Researcher: The target is a eukaryotic NIF system FeS cluster assembly NifU N-terminal domain-containing protein.

Target sequence: RLYHENVIDHYENPRNVGAMDKNAKDVGTGLVGAPACGDVMKLQIQVDENGTIVDSKFKTFGCGSAIASSSVATEWLKGKSVEDCLKIKNTDIASHLKLPPVKLHCSMLAEDAIKAAISDYKRKQ

Starting minibinder: SEEEESENLEKLFKKILKALRKLLKKMKRKGKKGKEVKQLEKILEVFEKYSFDPDNPQAKEMVELLKDFKDYYEDVVKNQ

Co-folded model of the target and the binder:
């Protein structure tokens, strides 16, 4: 087994799997894909009137590292401002999960999903 | 619920991919932002080489995710 226990934990017990109403004005939806990895992801954020993430949900099809990255990302978003969420980097996610070098692109997908969800949210304002 | 869709996951998969390709063309014609076009292009590229396996226990979840993609991009096209 090549995965760190944090990957196994988030893969077997993913946090925040689910969906939100994409039409709600307080919800941002990010859709992303990584053709080289064969991964696709939907990540959604719910933002309060102060610009704070109050909830996040995801659905991912792909490898265990992609699922774990999504799970970690959605946990880290909660309670942060939209601006602070843009500071989350794939390297932070990869370090927490101790991803092997060949799986670093899985954490990049999660970073891209966060940016896309925030962009979608801002478009609705 | 539609019995045809629950009985033939592969047919539904192909139908949704075809719809997404049409939506991509429509987005390009309407001058949608390059980011949304590039996002959908990358998503579709994942499935260009994908060999659908109805016996994969995650096949239903994947098709459901594709339905979510289709619904999202339909709204993008409608809400110009």
């Amino acid at each position: 087994r090549l995965y760190h226990e944090n990957v196994i934990d988030h893969y077997e017990n993913p946090r925040n799997v689910g969906a939100m109403d994409k039409n709600a004005k307080d919800v941002g939806t990010g859709l992303v894909g990584a053709p080289a990895c064969g991964d696709v992801m939907k990540l959604q954020i719910q933002v309060d009137e102060n610009g704070t993430i109050v909830d996040s949900k995801f659905k991912t099809f792909g490898c265990g590292s992609a699922i774990a990255s999504s799970s970690v990302a959605t946990e880290w978003l909660k309670g942060k401002s939209v601006e602070d969420c843009l500071k989350i980097k794939n390297t932070d996610i990869a370090s927490h999960l101790k991803l092997p070098p060949v799986k670093l692109h899985c954490s990049m997908l999660a970073e891209d999903a966060i940016k896309a969800a925030i962009s979608d949210y801002k478009r609705k304002q | 619920s539609e019995e045809e869709e629950s009985e033939n996951l592969e047919k539904l998969f192909k139908k949704i991919l075809k719809a997404l390709r049409k939506l991509l063309k429509k987005m390009k014609r309407k001058g949608k932002k390059g980011k949304e076009v590039k996002q959908l292009e990358k998503i579709l590229e994942v499935f260009e080489k994908y060999s659908f396996d109805p016996d994969n226990p995650q096949a239903k979840e994947m098709v459901e995710l594709l339905k979510d993609f289709k619904d999202y991009y339909e709204d993008v096209v409608k809400n110009q």

Modeller: All structures and binding changes here are computed predictions, unconfirmed by measurement.

Researcher: The first round makes Y72M and Y73W, neighbours on the binder's third helix. How does it fare?

Modeller: The pair is predicted to be strongly deleterious, so the starting sequence remains the working design. Both new side chains still touch the target's L31, and M72 keeps T29, but methionine cannot replace the tyrosine's hydrogen bond to target D120. The binder's D68 also loses its salt bridge to target K59. Neither swap can be blamed alone.

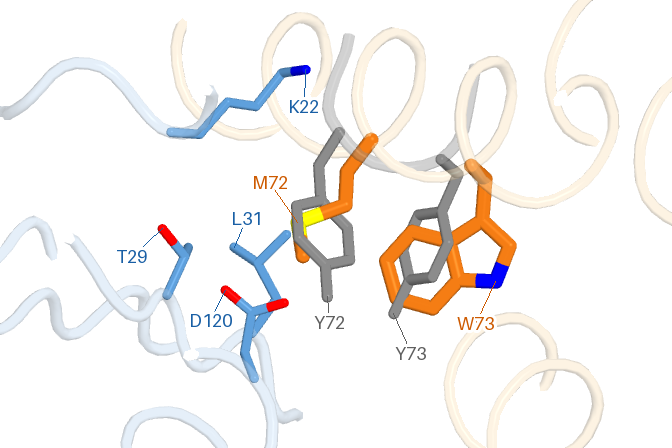
Y72M and Y73W beside target K22, T29, L31 and D120, with old side chains gray, new ones orange and target residues blue. These views use one predicted model apiece and draw its polar contacts as dashes; the text follows the consensus of the predictions, so the two can differ.

Researcher: What about K35S in the second helix, with Y72W?

Modeller: This version is more likely to bind, by the model, and becomes the working design. W72 gives up the hydrogen bond but spreads across target K22, T29, L31 and D120, while binder Q39 gains a hydrogen bond to the target's G33 backbone. Position 35 has no lasting contact either way, so the broader ring is the likelier cause, though it isn't isolated.

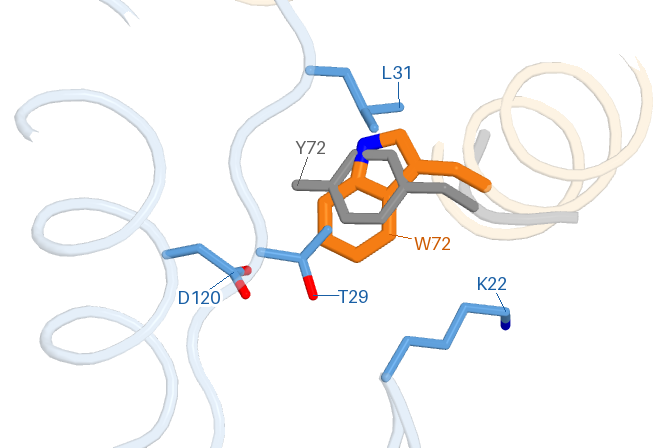
Y72W with target K22, T29, L31 and D120.

Researcher: Next come A19I, Q39N and N79Q, one in each helix.

Modeller: They are predicted to be neutral and aren't kept. The shorter N39 trades packing on target V32 and the bond to G33 for a hydrogen bond to the L31 backbone. Q79 bonds to target R123, and position 19 stays clear of the target. The gains may simply offset the losses.

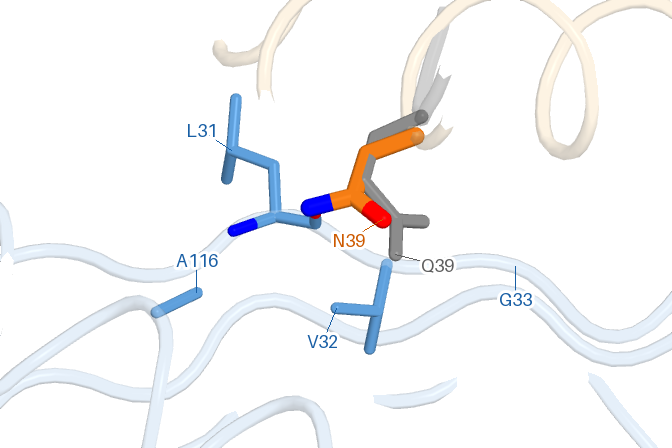
Q39N near target L31, V32, G33 and A116.

Researcher: And Q58E with W72F, both in the third helix?

Modeller: Binding looks about equally likely, by the model, so the working design stands. F72 covers the same target residues as tryptophan, suggesting that a smaller aromatic ring can serve. E58 only grazes target F61, where glutamine packed, and binder D68 loses its bridge to target K59, with no evident net cost.

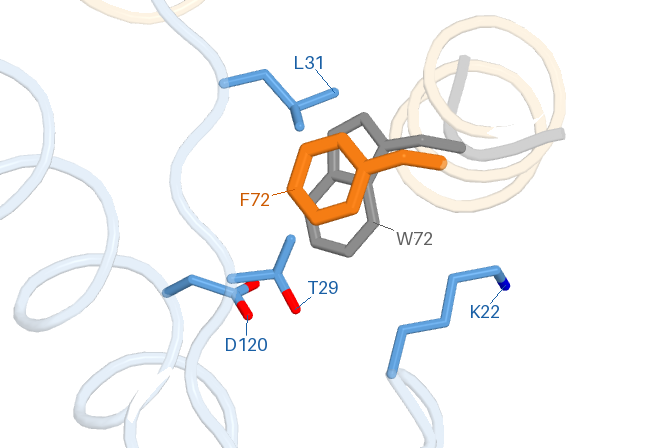
W72F against target K22, T29, L31 and D120.

Researcher: Suppose valine replaces two residues, through F47V in the second helix and Q58V.

Modeller: That is predicted to be deleterious, and we drop it. F47 lies against target V40 and F61, whereas the short valine holds neither. V58 still meets F61, so the lost hydrophobic cover at 47 is the more apparent explanation.

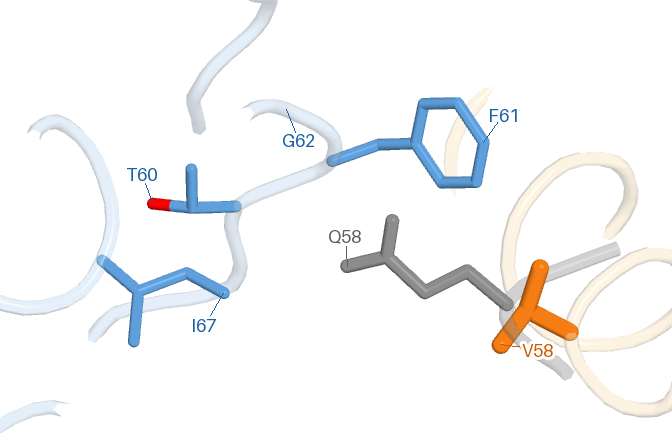
Q58V near target T60, F61, G62 and I67.

Researcher: How do Q39E, Q58T and the third-helix swap D75S do?

Modeller: The model makes this variant less likely to bind, and it is set aside. E39 keeps glutamine's contacts with target V32 and G33, but T58 falls away from F61. Uncharged S75 cannot form aspartate's salt bridge to target K22, and binder Y73 leaves L31. Any of these losses could contribute.

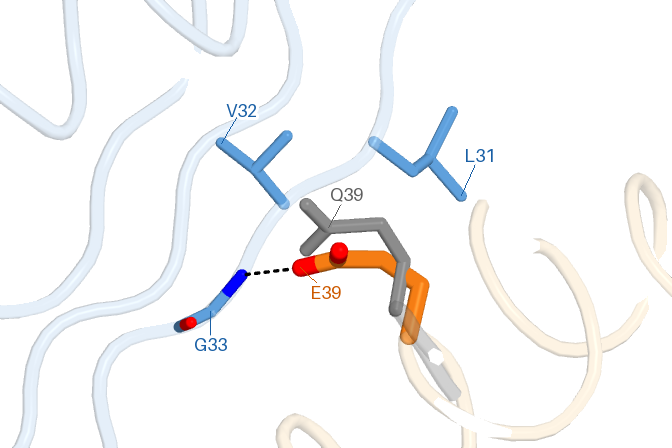
Q39E beside target L31, V32 and G33.

Researcher: Take I43L and E45A in the second helix, plus D75N.

Modeller: Together they are predicted to be strongly deleterious and go no further. I43 touches target L31, V32 and V40, but leucine, branching farther from the backbone, keeps only V40. Binder Q39 loses its hold too, and N75 forfeits the K22 salt bridge, while A45 still meets target P35. Shape seems to matter at 43 as well as hydrophobicity.

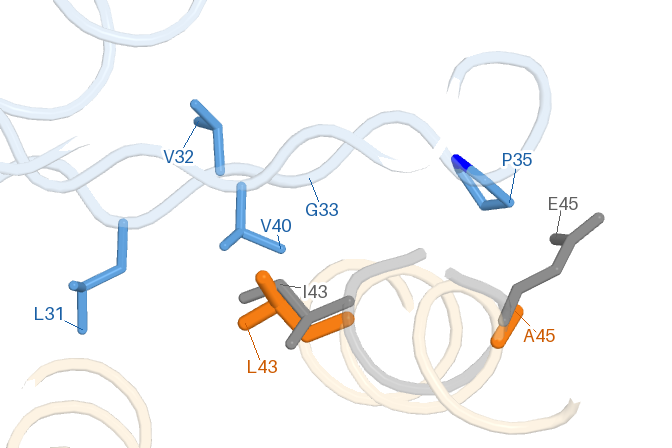
I43L and E45A with target L31, V32, G33, P35 and V40.

Researcher: What happens with K42E in the second helix and L65E and W72T in the third?

Modeller: Binding becomes far less likely, by the model, and the set is discarded. No reliable bound arrangement emerges, so the new contacts are unknown. In the working design, binder K42 rests on target G33 and P35, and L65 on V40, K59 and T60. Burying a charge at 65 while removing the large ring at 72 would plausibly be costly.

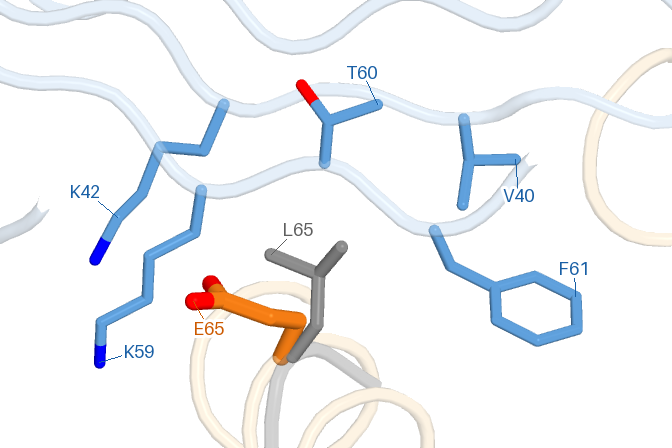
L65E laid onto the earlier design's pose, near target V40, K42, K59, T60 and F61.

Researcher: Now Y50W, in the loop after the second helix, with L65F and W72I.

Modeller: A strongly deleterious effect is predicted, leaving the working design unchanged. W50 loses tyrosine's packing on target F61, and I72 keeps T29 and L31 but misses K22 and D120. F65 shifts to a wider patch that includes target L31, M41 and F61, yet binder I43 and F47 each give up packing. The bigger ring may crowd its neighbours.

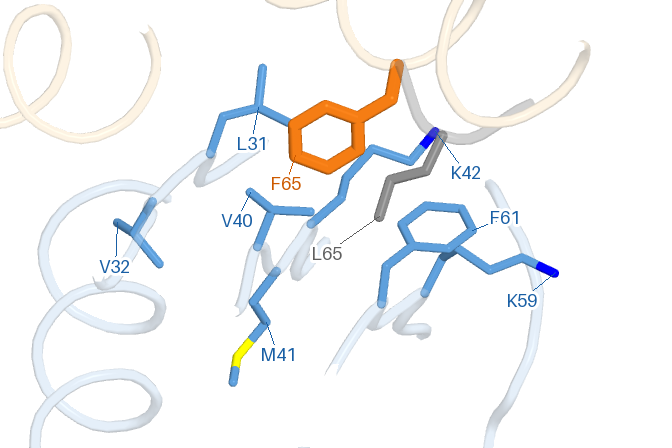
L65F among target L31, V32, V40, M41, K42, K59 and F61.

Researcher: What of E45Y with F69L in the third helix?

Modeller: The prediction is neutral, and neither is adopted. Y45 sits on target P35 as glutamate does. L69 keeps L31 but loses V40 and M41, while binder V46 and L65 pick up packing. That may compensate, and leucine at least keeps the position hydrophobic.

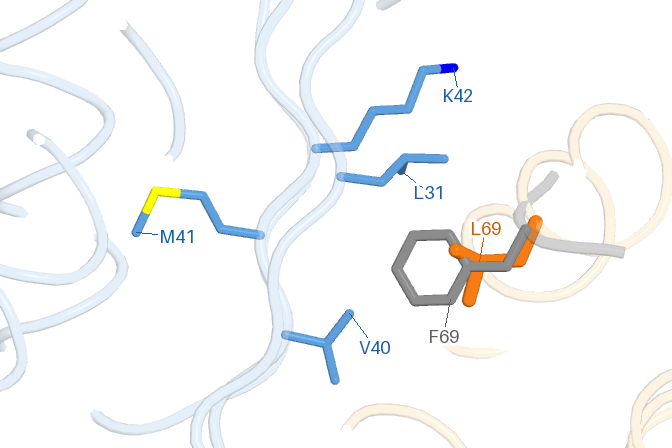
F69L near target L31, V40, M41 and K42.

Researcher: The next round combines Q39N, Y50H and, in the third helix, M62L.

Modeller: It is predicted to be beneficial, and all three enter the working design. H50 leaves target F61 to hydrogen-bond with the backbone of P35 and G38, and binder V46 gains packing on G33 and A34. L62 stays on F61, while N39 only brushes the target. Glycine leaves the backbone accessible, which may suit histidine's compact polar ring, but the swaps share the credit.

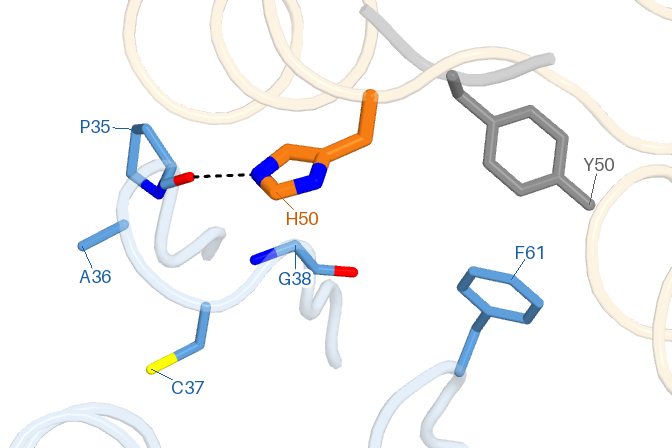
Y50H with target P35, A36, C37, G38 and F61.

Researcher: From there, what do E10L in the first helix, K42N and N79Q do?

Modeller: They make binding less likely, by the model, and aren't carried forward. Position 10 stays away from the target, N42 still touches P35, and Q79 just skims R123. Binder H50 loses its bond to P35, and V46 leaves G33 and A34, so the cost may be indirect.

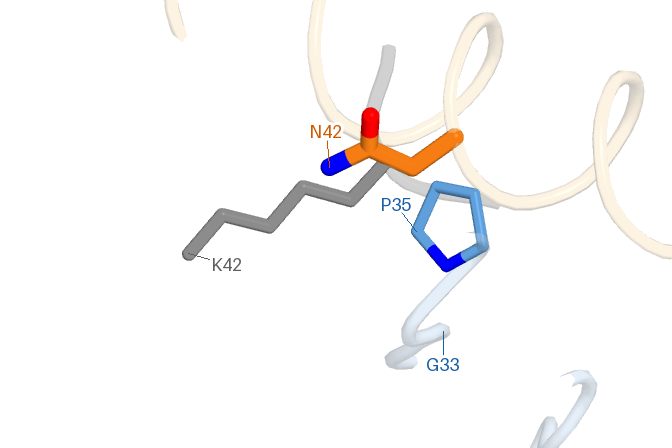
K42N beside target G33 and P35.

Researcher: And F47K with Q58F and D71H, the latter two in the third helix?

Modeller: This set is predicted to be strongly deleterious and is dropped. The model finds no dependable placement for the binder. Beforehand, F47 packs on target V40, Q58 meets F61 and D71 hardly reaches K22. A charge replacing the hydrophobic ring at 47 is one suspect, and bulk at 58 another.

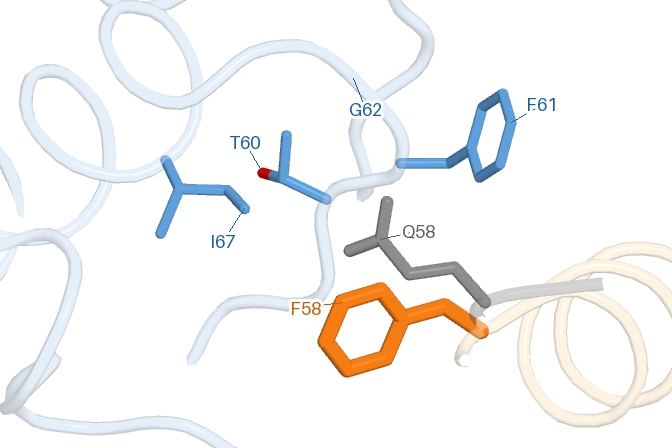
Q58F laid onto the earlier design's pose, near target T60, F61, G62 and I67.

Researcher: How about E36Y and N39W, both in the second helix?

Modeller: By the model, that design is much less likely to bind, so we keep the working design. Y36 forms hydrogen bonds to target D120 and R123 where glutamate had no stable contact, and W39 packs on V32 and A116, which asparagine only brushed. These contacts don't explain the result, and they show that added contact need not improve a prediction.

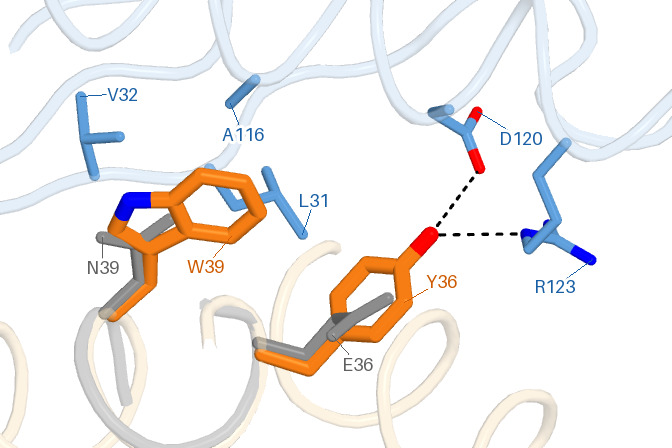
N39W and E36Y with target L31, V32, A116, D120 and R123.

Researcher: Then there's N8R in the first helix with L66M in the third.

Modeller: Deleterious is the prediction, and both are left out. Neither position steadily touches the target, before or after. Still, binder H50 loses its bond to target P35, and F69 comes off V40. A shift in the binder's own packing is possible, but the cause is unclear.

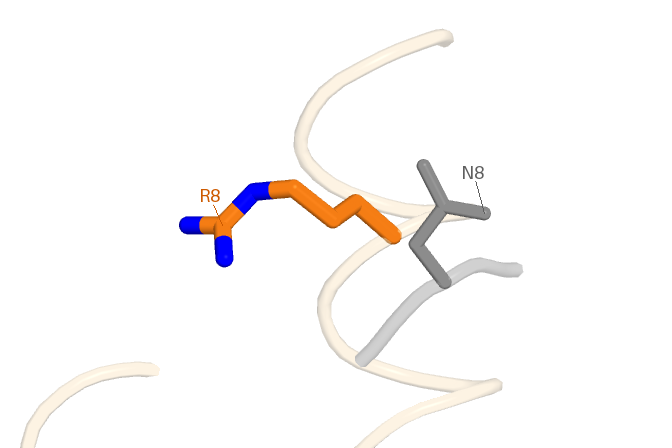
N8R, with no target residue close enough to be drawn.

Researcher: What follows from Q58W and F69Q?

Modeller: Predicted binding is far less likely, and the pair is rejected. W58 still meets target F61, but Q69 keeps only L31 from a patch that also includes V40, M41 and K42. Binder L65 slips off V40 too. Leucine at 69 also loses packing yet appears tolerated, so glutamine's polarity may be the trouble, along with the bulk at 58.

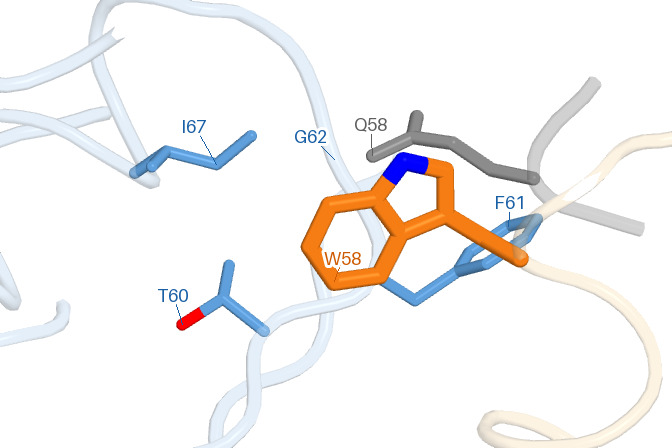
Q58W near target T60, F61, G62 and I67.

Researcher: Consider K42N and E45I, with V76Y in the third helix.

Modeller: These are predicted to be neutral, so nothing carries over. N42 and I45 both keep their predecessors' packing on target P35, and Y76 reaches R123, which valine does not. The contact with this proline seems to accept quite different side chains.

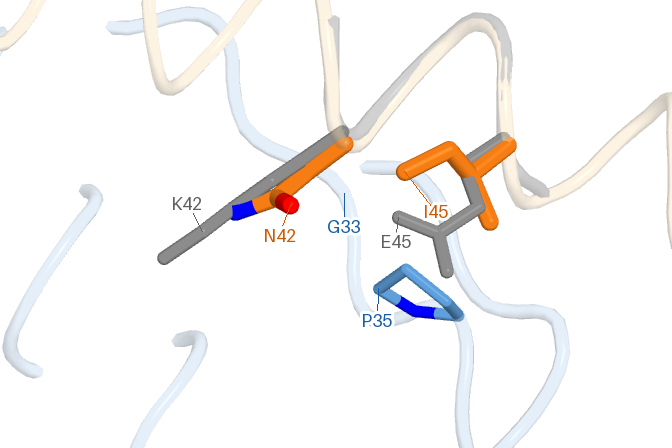
K42N and E45I beside target G33 and P35.

Researcher: And E45I alongside L62I and W72L?

Modeller: The combination is predicted to be strongly deleterious and is not kept. I45 and I62 hold target P35 and F61, but L72 retains only L31, giving up K22, T29 and D120. Binder I43 also loses L31 and V32. E45I appears in the preceding neutral round, so the missing aromatic ring is the stronger suspect.

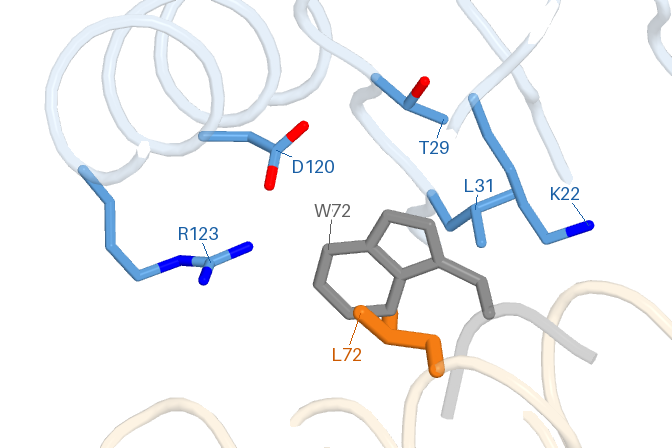
W72L with target K22, T29, L31, D120 and R123.

Researcher: Which design comes out best overall?

Modeller: The one carrying K35S, Q39N, Y50H, M62L and Y72W. By the model, it is more likely to bind than the start, and its interface is predicted with confidence.

Its sequence is: SEEEESENLEKLFKKILKALRKLLKKMKRKGKKGSEVKNLEKILEVFEKHSFDPDNPQAKELVELLKDFKDWYEDVVKNQ

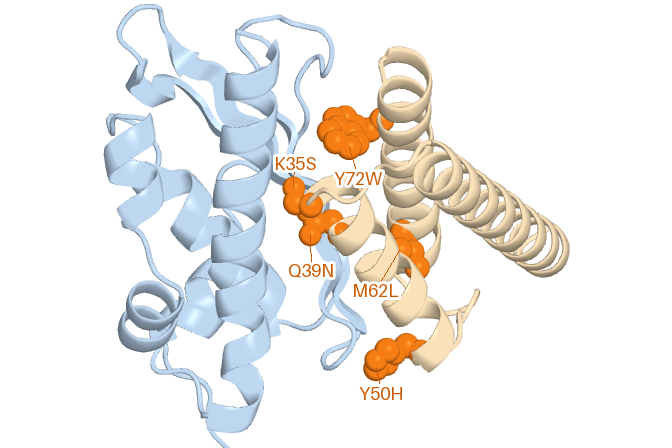
The final complex, with the target pale blue, the binder pale orange and side chains that differ from the start as orange spheres.

Researcher: So what does this target want from a binder?

Modeller: The predictions favor hydrophobic side chains from the second and third helices over the target's strands, especially L31, V32 and V40. Binder I43, V46, F47, L65, F69 and Y73 provide that cover, with L62 on target F61. Position 72 appears to want an aromatic ring spanning target K22, T29, L31 and D120, either tryptophan or perhaps phenylalanine. Every non-aromatic replacement there belongs to a design predicted to be much worse.

Around this core, the predictions favor histidine at 50 for backbone hydrogen bonds to target P35 and G38, and aspartates at 68 and 75 to pair with target K42 and K22. Binder positions 42 and 45 look more permissive. It seems best to avoid charged or polar residues at 47, 65 and 69, a small side chain at 47, large rings at 39, 58 and 65, and loss of the charge at 75. Since every round combines swaps, each of these preferences remains an inference.